The target is a reverse transcriptase N-terminal domain-containing protein from Pseudomonadota.

Target sequence: MTCMKITSNNVTAVINGKGWHSINWKKCHQHVKTIQTRIAKAACNQQWRTVGRLQRLLVRSFSARALAVKRVTENSGRKTPGVDGQIWSTPESKWEAIFKLWRKGYKPLPLKRVFIPKSNGKKRPLGIPVMLDRAMQALHLLGLEPVSETNADHNSYGFRP

Starting minibinder sequence: HKKKKKSKKEKKKELKKMLKEMMKYFKRIAKNMKDFYKNYEESLSDDDDDDDDDDDYLHDDVEDVLEIFKSQIKRFLKVVKKIVKKYKKLQ

Co-folded model of the target and the binder:
Amino acid sequence: MTCMKITSNNVTAVINGKGWHSINWKKCHQHVKTIQTRIAKAACNQQWRTVGRLQRLLVRSFSARALAVKRVTENSGRKTPGVDGQIWSTPESKWEAIFKLWRKGYKPLPLKRVFIPKSNGKKRPLGIPVMLDRAMQALHLLGLEPVSETNADHNSYGFRP
Amino acid sequence: HKKKKKSKKEKKKELKKMLKEMMKYFKRIAKNMKDFYKNYEESLSDDDDDDDDDDDYLHDDVEDVLEIFKSQIKRFLKVVKKIVKKYKKLQ
Repeated sequence: MTCMKITSNNVTAVINGKGWHSINWKKCHQHVKTIQTRIAKAACNQQWRTVGRLQRLLVRSFSARALAVKRVTENSGRKTPGVDGQIWSTPESKWEAIFKLWRKGYKPLPLKRVFIPKSNGKKRPLGIPVMLDRAMQALHLLGLEPVSETNADHNSYGFRP
Repeated sequence: HKKKKKSKKEKKKELKKMLKEMMKYFKRIAKNMKDFYKNYEESLSDDDDDDDDDDDYLHDDVEDVLEIFKSQIKRFLKVVKKIVKKYKKLQ
């Protein structure tokens, strides 16, 4: 560890990012995969009550919330805010977002309507969610993915890419 | 950028500003710890199927987060100690 000289110009930089950059992503992936494997097994056995319980366990975990924030802050829309004008562009904002994901009384905000040009010169509407709502979608998708993969395996013959 | 010879008063004002920024950082750590504890406590109360394996999973996750909070507090204290040393030298 390099000892950094502290000045009035860099005191914030010395401490910023210690939360986000301290996350062990290998452990987070393993923690999520452990529960996803249990979800897939329960879904294969049609134990839908157990699937629901494990999905709730997954979305409550720090590891799943951290991966959800990572996913939405690394995709192509990361710099396009929704109606609240907020993006998570700094390590500190990403770290703090993890602790905001599961709040009692969560309600999604309206989509921000924008129009993008198409190759034919016409405009297509696009609804842009706020960063929190994107992360909540990513979080719940972590619990749904093992069930969707199980259903795809049951329909493997005739499947198209 | 011009070089200036800072007075003792100006150096103290700069150090006070640095300490104020560190207090803001500490308040953010404390808020994150409070939010984390609240989320963890709510996870325990959502126990409609009573499964000890669920508690073990959450406890492992908690240990990783607590080590990060510990590292943040350690960094905070290290930085504050350096600022205090500079301030004492101005006495």

All structures and binding outcomes here are computed predictions, and none comes from an experiment.

## Design 1

The binder changes are M18Y, M22Y and N39Y in helix 1, plus D51Q in the loop between the helices. In the starting design, the first parent, M18 packs against target I6, T7, S8 and V11, and M22 against target V11 and I15. N39 grazes target R65, F99 and W102, while D51 forms a salt bridge with target R53.

Swapping these in is predicted to leave a weaker binder, so the parent stays. The binder docks differently, with Y18 near target W48 and Q55, Y22 on target L144 and Y39 near target L111. Q51 has no lasting partner. The tyrosines may be too bulky for the original site, but no change is tested alone.

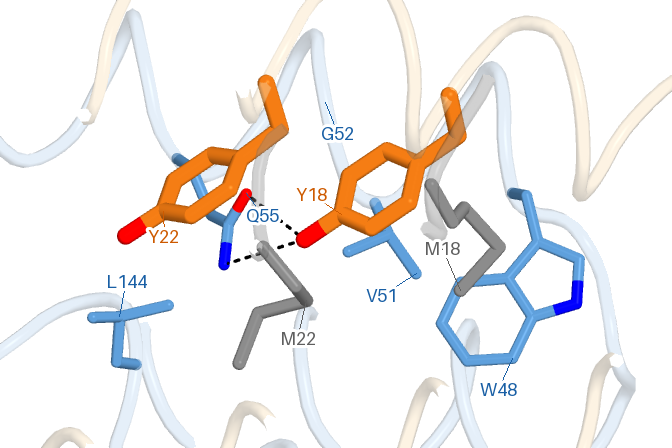
M18Y and M22Y near target W48, Q55 and L144, with the old binder overlaid on the new pose (old side chains gray, new ones orange, target residues blue). Dashes in these pictures mark polar contacts in a single prediction; the description keeps to bonds found in a majority of the models.

## Design 2

D60E lengthens an acidic side chain in binder helix 2 that only brushes target H31.

Seemingly, the variant's predicted affinity is about the same as the parent's, and the change is dropped. E60 finds no steady contact, which suggests that this position contributes little.

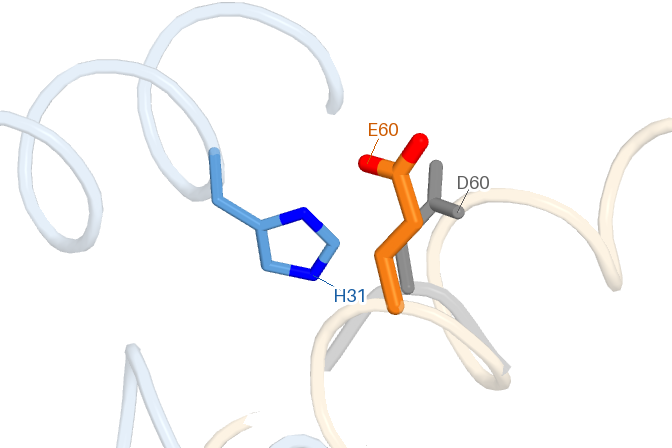
D60E beside target H31.

## Design 3

D54P, D61F and I68V all fall in binder helix 2. D54 pairs with target R53 and rests on target L57. D61 hydrogen-bonds to target H31, S63 and the backbone of F62 and S63. I68 sits against target G19, S22, I23 and W95.

Predicted binding after these changes: greatly reduced. The parent stands. The pose shifts, P54 loses its contacts, F61 merely packs on target F62, and V68 reaches only target F62 and W95. Losing the hydrogen bonds at 61 is a plausible cause, though proline can also disturb a helix and valine fills less space.

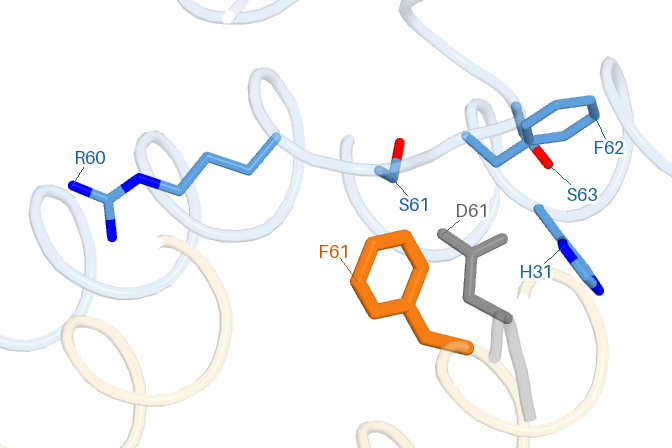
D61F among target H31, S61, F62 and S63.

## Design 4

E14S shortens a residue in binder helix 1 that packs against target S8 and hydrogen-bonds to it.

The serine is expected to leave an about equally good binder, and it is not kept. S14 makes no persistent contact, so the link from this position to target S8 appears dispensable.

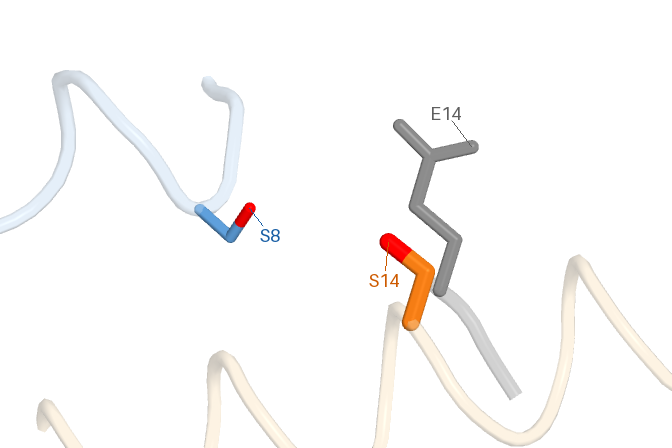
E14S beside target S8.

## Design 5

M22V, E42D and S43E lie in binder helix 1, and D46G in the loop. M22 touches target V11 and I15, and E42 lies on target W102. S43 and D46 both contact target R60, the latter through a salt bridge.

Modelled affinity seems to match the parent's, which is retained. V22 keeps only target I15, D42 just grazes target R60, and G46 loses contact. E43 now forms a salt bridge to target R60, perhaps making up for the one removed.

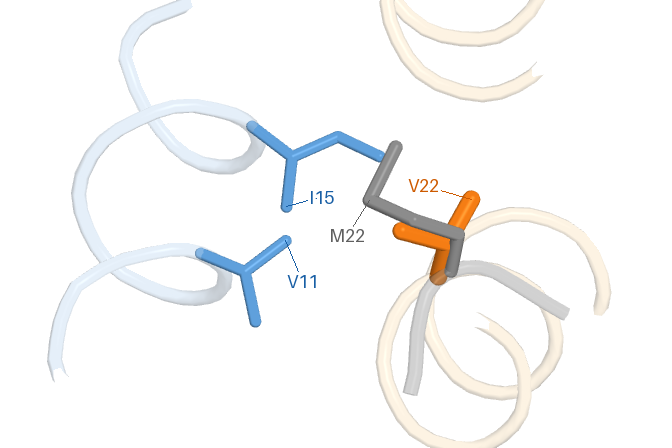
M22V next to target V11 and I15.

## Design 6

N39Q adds a methylene to an amide in binder helix 1 that scarcely reaches target R65, F99 and W102.

Predicted binding after N39Q: improved. This design becomes the parent. Q39 hydrogen-bonds to target R65 and the backbone of target F99, and packs against target W102. The extra length probably brings the amide within reach of partners that asparagine could only approach.

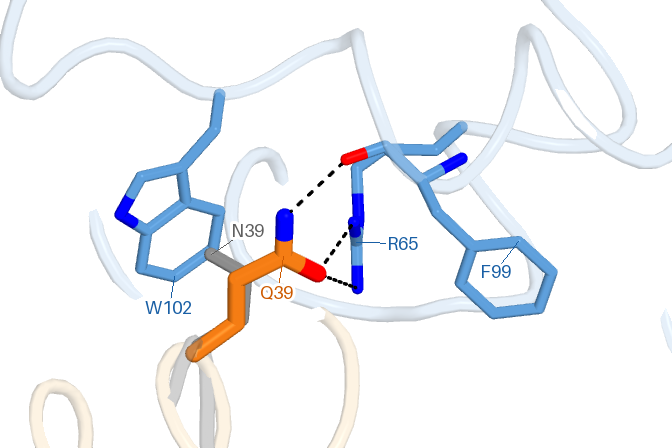
N39Q with target R65, F99 and W102.

## Design 7

F36I is in binder helix 1, and D54K and I68Y are in helix 2. F36 packs on target F99. In this parent D54 pairs with target R38 and touches target L57, while I68 lies against target G19, S22, I23 and W95.

Swapping in this set is predicted to give a much weaker binder, so it is discarded. I36 still meets target F99. Y68 loses target G19 but adds target F62 and a hydrogen bond to the backbone of target N24. K54 gives up the salt bridge and places a positive charge near target R38. That reversal may be costly, as may the altered shapes at 36 and 68.

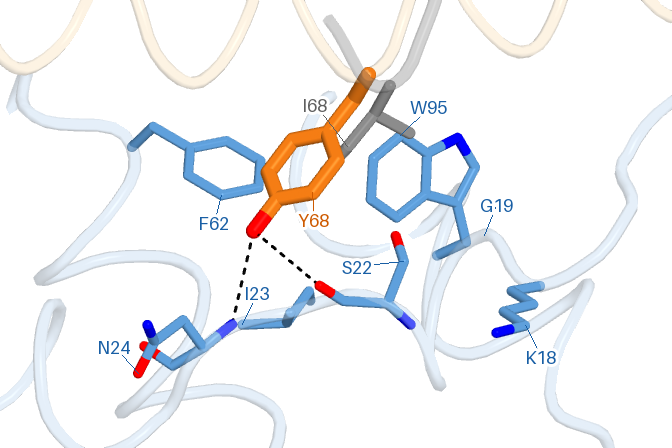
I68Y among target G19, S22, I23, N24, F62 and W95.

## Design 8

Y25L replaces a tyrosine in binder helix 1 that packs on target I15 and hydrogen-bonds to its backbone.

The variant's computed affinity appears lower than the parent's, and tyrosine stays. L25 packs against target T12 and I15 but cannot make the hydrogen bond. Contacts from neighbouring binder residues also rearrange, so that bond alone may not explain the drop.

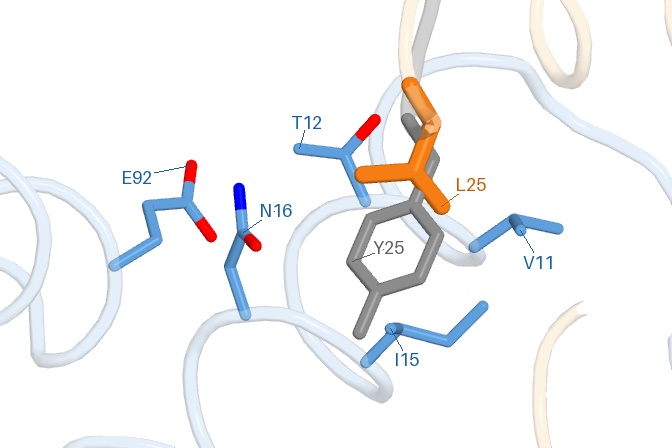
Y25L near target V11, T12 and I15.

## Design 9

E42I in binder helix 1 accompanies D61H and F69L in helix 2. E42 now hydrogen-bonds to target W102 and pairs with target K104. D61 bonds to target S63 and the backbone of F62 and S63, and F69 packs on target W95 and F99.

Predicted binding after these changes: sharply reduced. None is carried forward. The pose shifts, and I42 trades its polar partners for packing on target R60. L69 keeps both aromatic neighbours. H61 still bonds to target S63 but loses the backbone bonds. As in design 3, the target's backbone NH groups plausibly miss a carboxylate, though neither design isolates this.

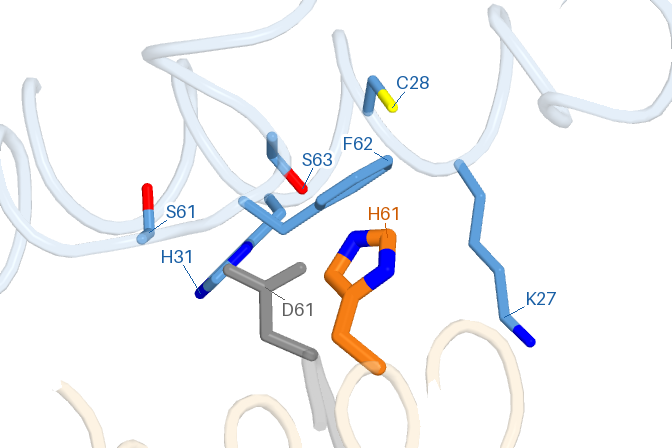
D61H among target K27, H31, F62 and S63.

## Design 10

N32L and F36Y are in binder helix 1, and D61E and Q72K in helix 2. N32 and F36 both rest on target F99. D61 holds the target stretch from S61 to S63, while Q72 hardly touches target K18, G19 and W95.

Together they are predicted to make a stronger binder, which becomes the parent. L32 packs on target E96 and F99, and Y36 stays on target F99. E61 keeps the aspartate's hydrogen bonds and adds one to target H31. K72 packs on target K18, G19 and W95, bonds to the K18 backbone and forms a salt bridge with target E92. Better nonpolar packing and new polar links could both contribute.

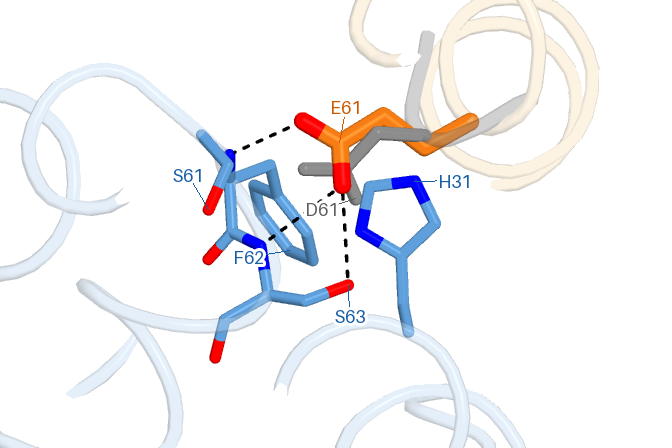
D61E with target H31, S61, F62 and S63.

## Design 11

Y25T and E42Y alter binder helix 1, and K72D and R75L helix 2. Y25 rests on target I15, E42 engages target W102 and K104, and K72 links target K18 and E92. R75 bonds to the backbone of target V14 and lies close to the similarly charged target K18.

Predicted affinity looks lower than the parent's, so the set is dropped. T25 stays on target I15, Y42 only packs on target W102, and L75 packs on target V14, I15 and K18. D72 makes little contact. It is probably too short, and has the wrong charge for target E92, but other polar links vanish too.

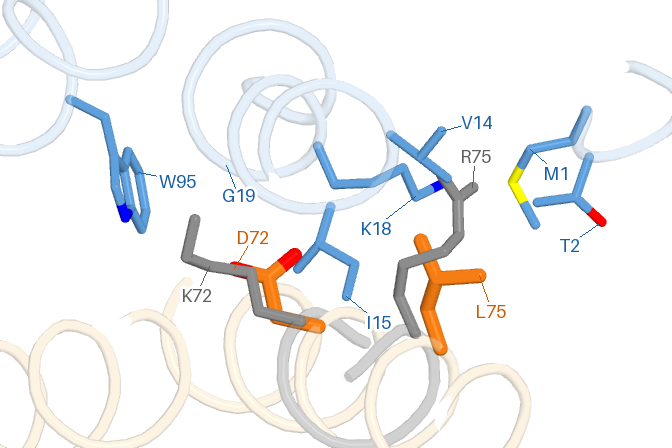
K72D and R75L near target V14, I15, K18, G19 and W95.

## Design 12

The binder changes are Y25I in helix 1, D51T in the loop and Y57F in helix 2. Y25 touches target I15, and D51 pairs with target R53. Y57 hydrogen-bonds to target H31 and packs on target H31, I35 and L57.

Computed binding after these changes: about unchanged. The parent is kept. F57 retains the packing and the bond made through its own backbone, suggesting that the hydroxyl is expendable. T51 barely reaches target R53, but binder D47 and D50 gain salt bridges to target R56 and R60. I25 touches target T12 and I15, just as leucine did in design 8, so these contacts do not explain the different outcomes.

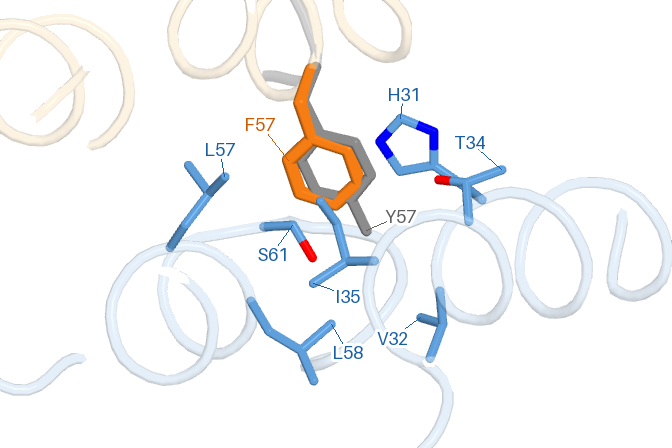
Y57F among target H31, I35, L57 and S61.

## Design 13

Y36N and E42K in binder helix 1 join R75S in helix 2. Y36 lies on target F99, E42 engages target W102 and K104, and R75 contacts target V14 and K18.

Swapping these in is expected to leave a far weaker binder, and the parent stands. N36 still touches target F99 with a much smaller side chain, K42 faces a like charge in target K104, and S75 nearly loses contact. Binder Q39 also loses its hydrogen bonds to target R65 and F99. Lost packing and charge repulsion may combine to loosen this patch.

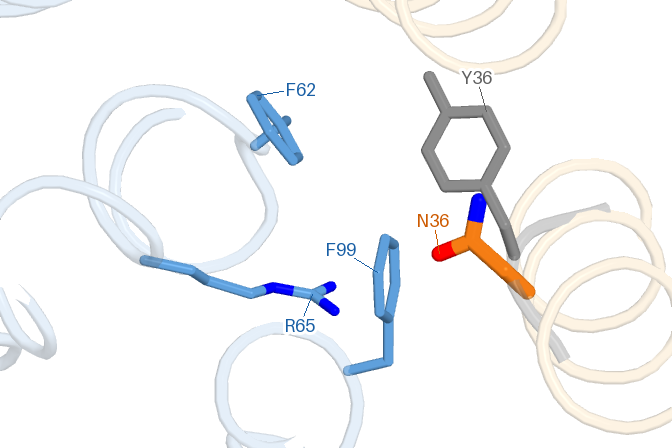
Y36N near target F62, R65 and F99.

## Design 14

E42D shortens the acid in binder helix 1 that bonds to target W102 and pairs with target K104.

Predicted affinity seems level with the parent's, and glutamate stays. D42 loses both interactions and only skims target W102. They appear to be worth little, so their loss alone is unlikely to explain designs 9, 11 and 13.

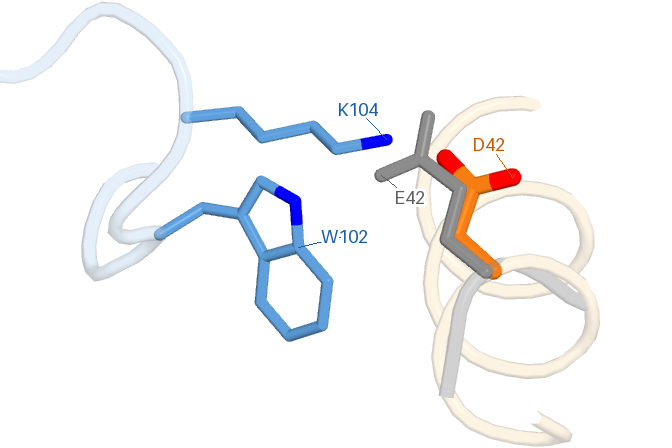
E42D beside target W102 and K104.

## Design 15

K82Q removes a charge in binder helix 2, at a residue in faint contact with target I6.

Predicted binding after K82Q: essentially unchanged. The change is not kept. Q82 packs against target I6, but this contact at the edge of the interface apparently adds little.

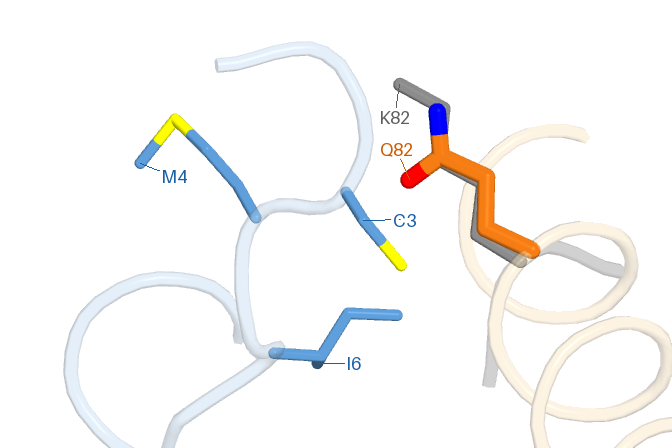
K82Q near target C3, M4 and I6.

## Design 16

K11R is in binder helix 1, and V79L and K86Q are in helix 2. K11 has no steady contact, V79 packs on target I6, and K86 only grazes that residue.

This combination is predicted to give a stronger binder and is adopted. L79 spreads across target I6, N10, V11 and V14. R11 packs on target K5 and bonds to the backbone of target I6, while Q86 bonds to the backbone of target M4 and I6. Together they probably secure the target's N-terminal segment, though their separate shares are unknown.

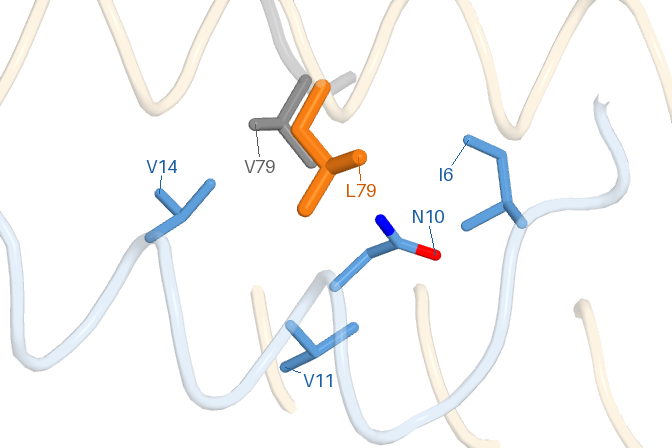
V79L against target I6, N10, V11 and V14.

## What the predictions favor

The best design overall is design 16, which carries K11R, N32L, F36Y, N39Q, D61E, Q72K, V79L and K86Q. It is predicted to bind far better than the start, with a confidently modelled interface.

Final sequence: HKKKKKSKKERKKELKKMLKEMMKYFKRIAKLMKDYYKQYEESLSDDDDDDDDDDDYLHDEVEDVLEIFKSKIKRFLKLVKKIVKQYKKLQ

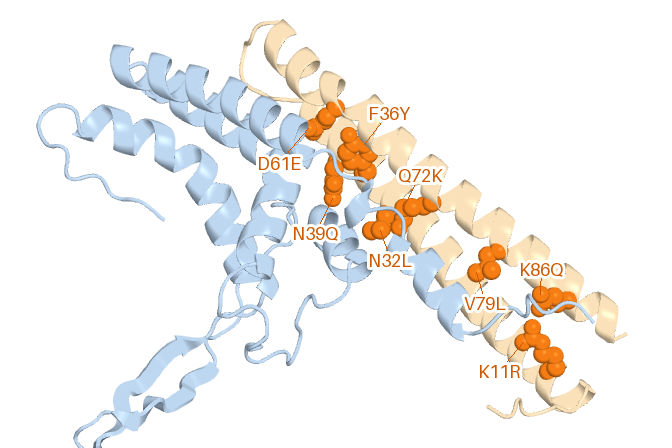
The final complex, with the target pale blue, the binder pale orange and side chains that differ from the start as orange spheres.

The predictions favor a binder that covers the target's hydrophobic patches. Binder M18, M22, Y25 and L79 cover target I6, V11, V14 and I15. Binder L32, Y36, I68 and F69 cover target W95 and F99, and an aromatic ring at binder 57 lies on target H31, I35 and L57.

Around these patches, they favor polar side chains long enough to reach their partners. The clearest case is glutamine at binder 39, for target R65 and the F99 backbone. Support from combined changes points to a carboxylate at 61 for target H31, F62 and S63, an acid at 54 for target R38 and R53, lysine at 72 for target E92, and hydrogen-bond donors at 11 and 86 for the target's N-terminal backbone. Binder positions 14, 42, 60 and 82 tolerate the modest single changes tried.

Leucine at binder 25 is disfavored on its own. Other choices to avoid, seen only in combinations, are rings at 61, proline or lysine at 54, lysine at 42, aspartate at 72, smaller side chains at 36, valine or tyrosine at 68, and tyrosines together at 18, 22 and 39.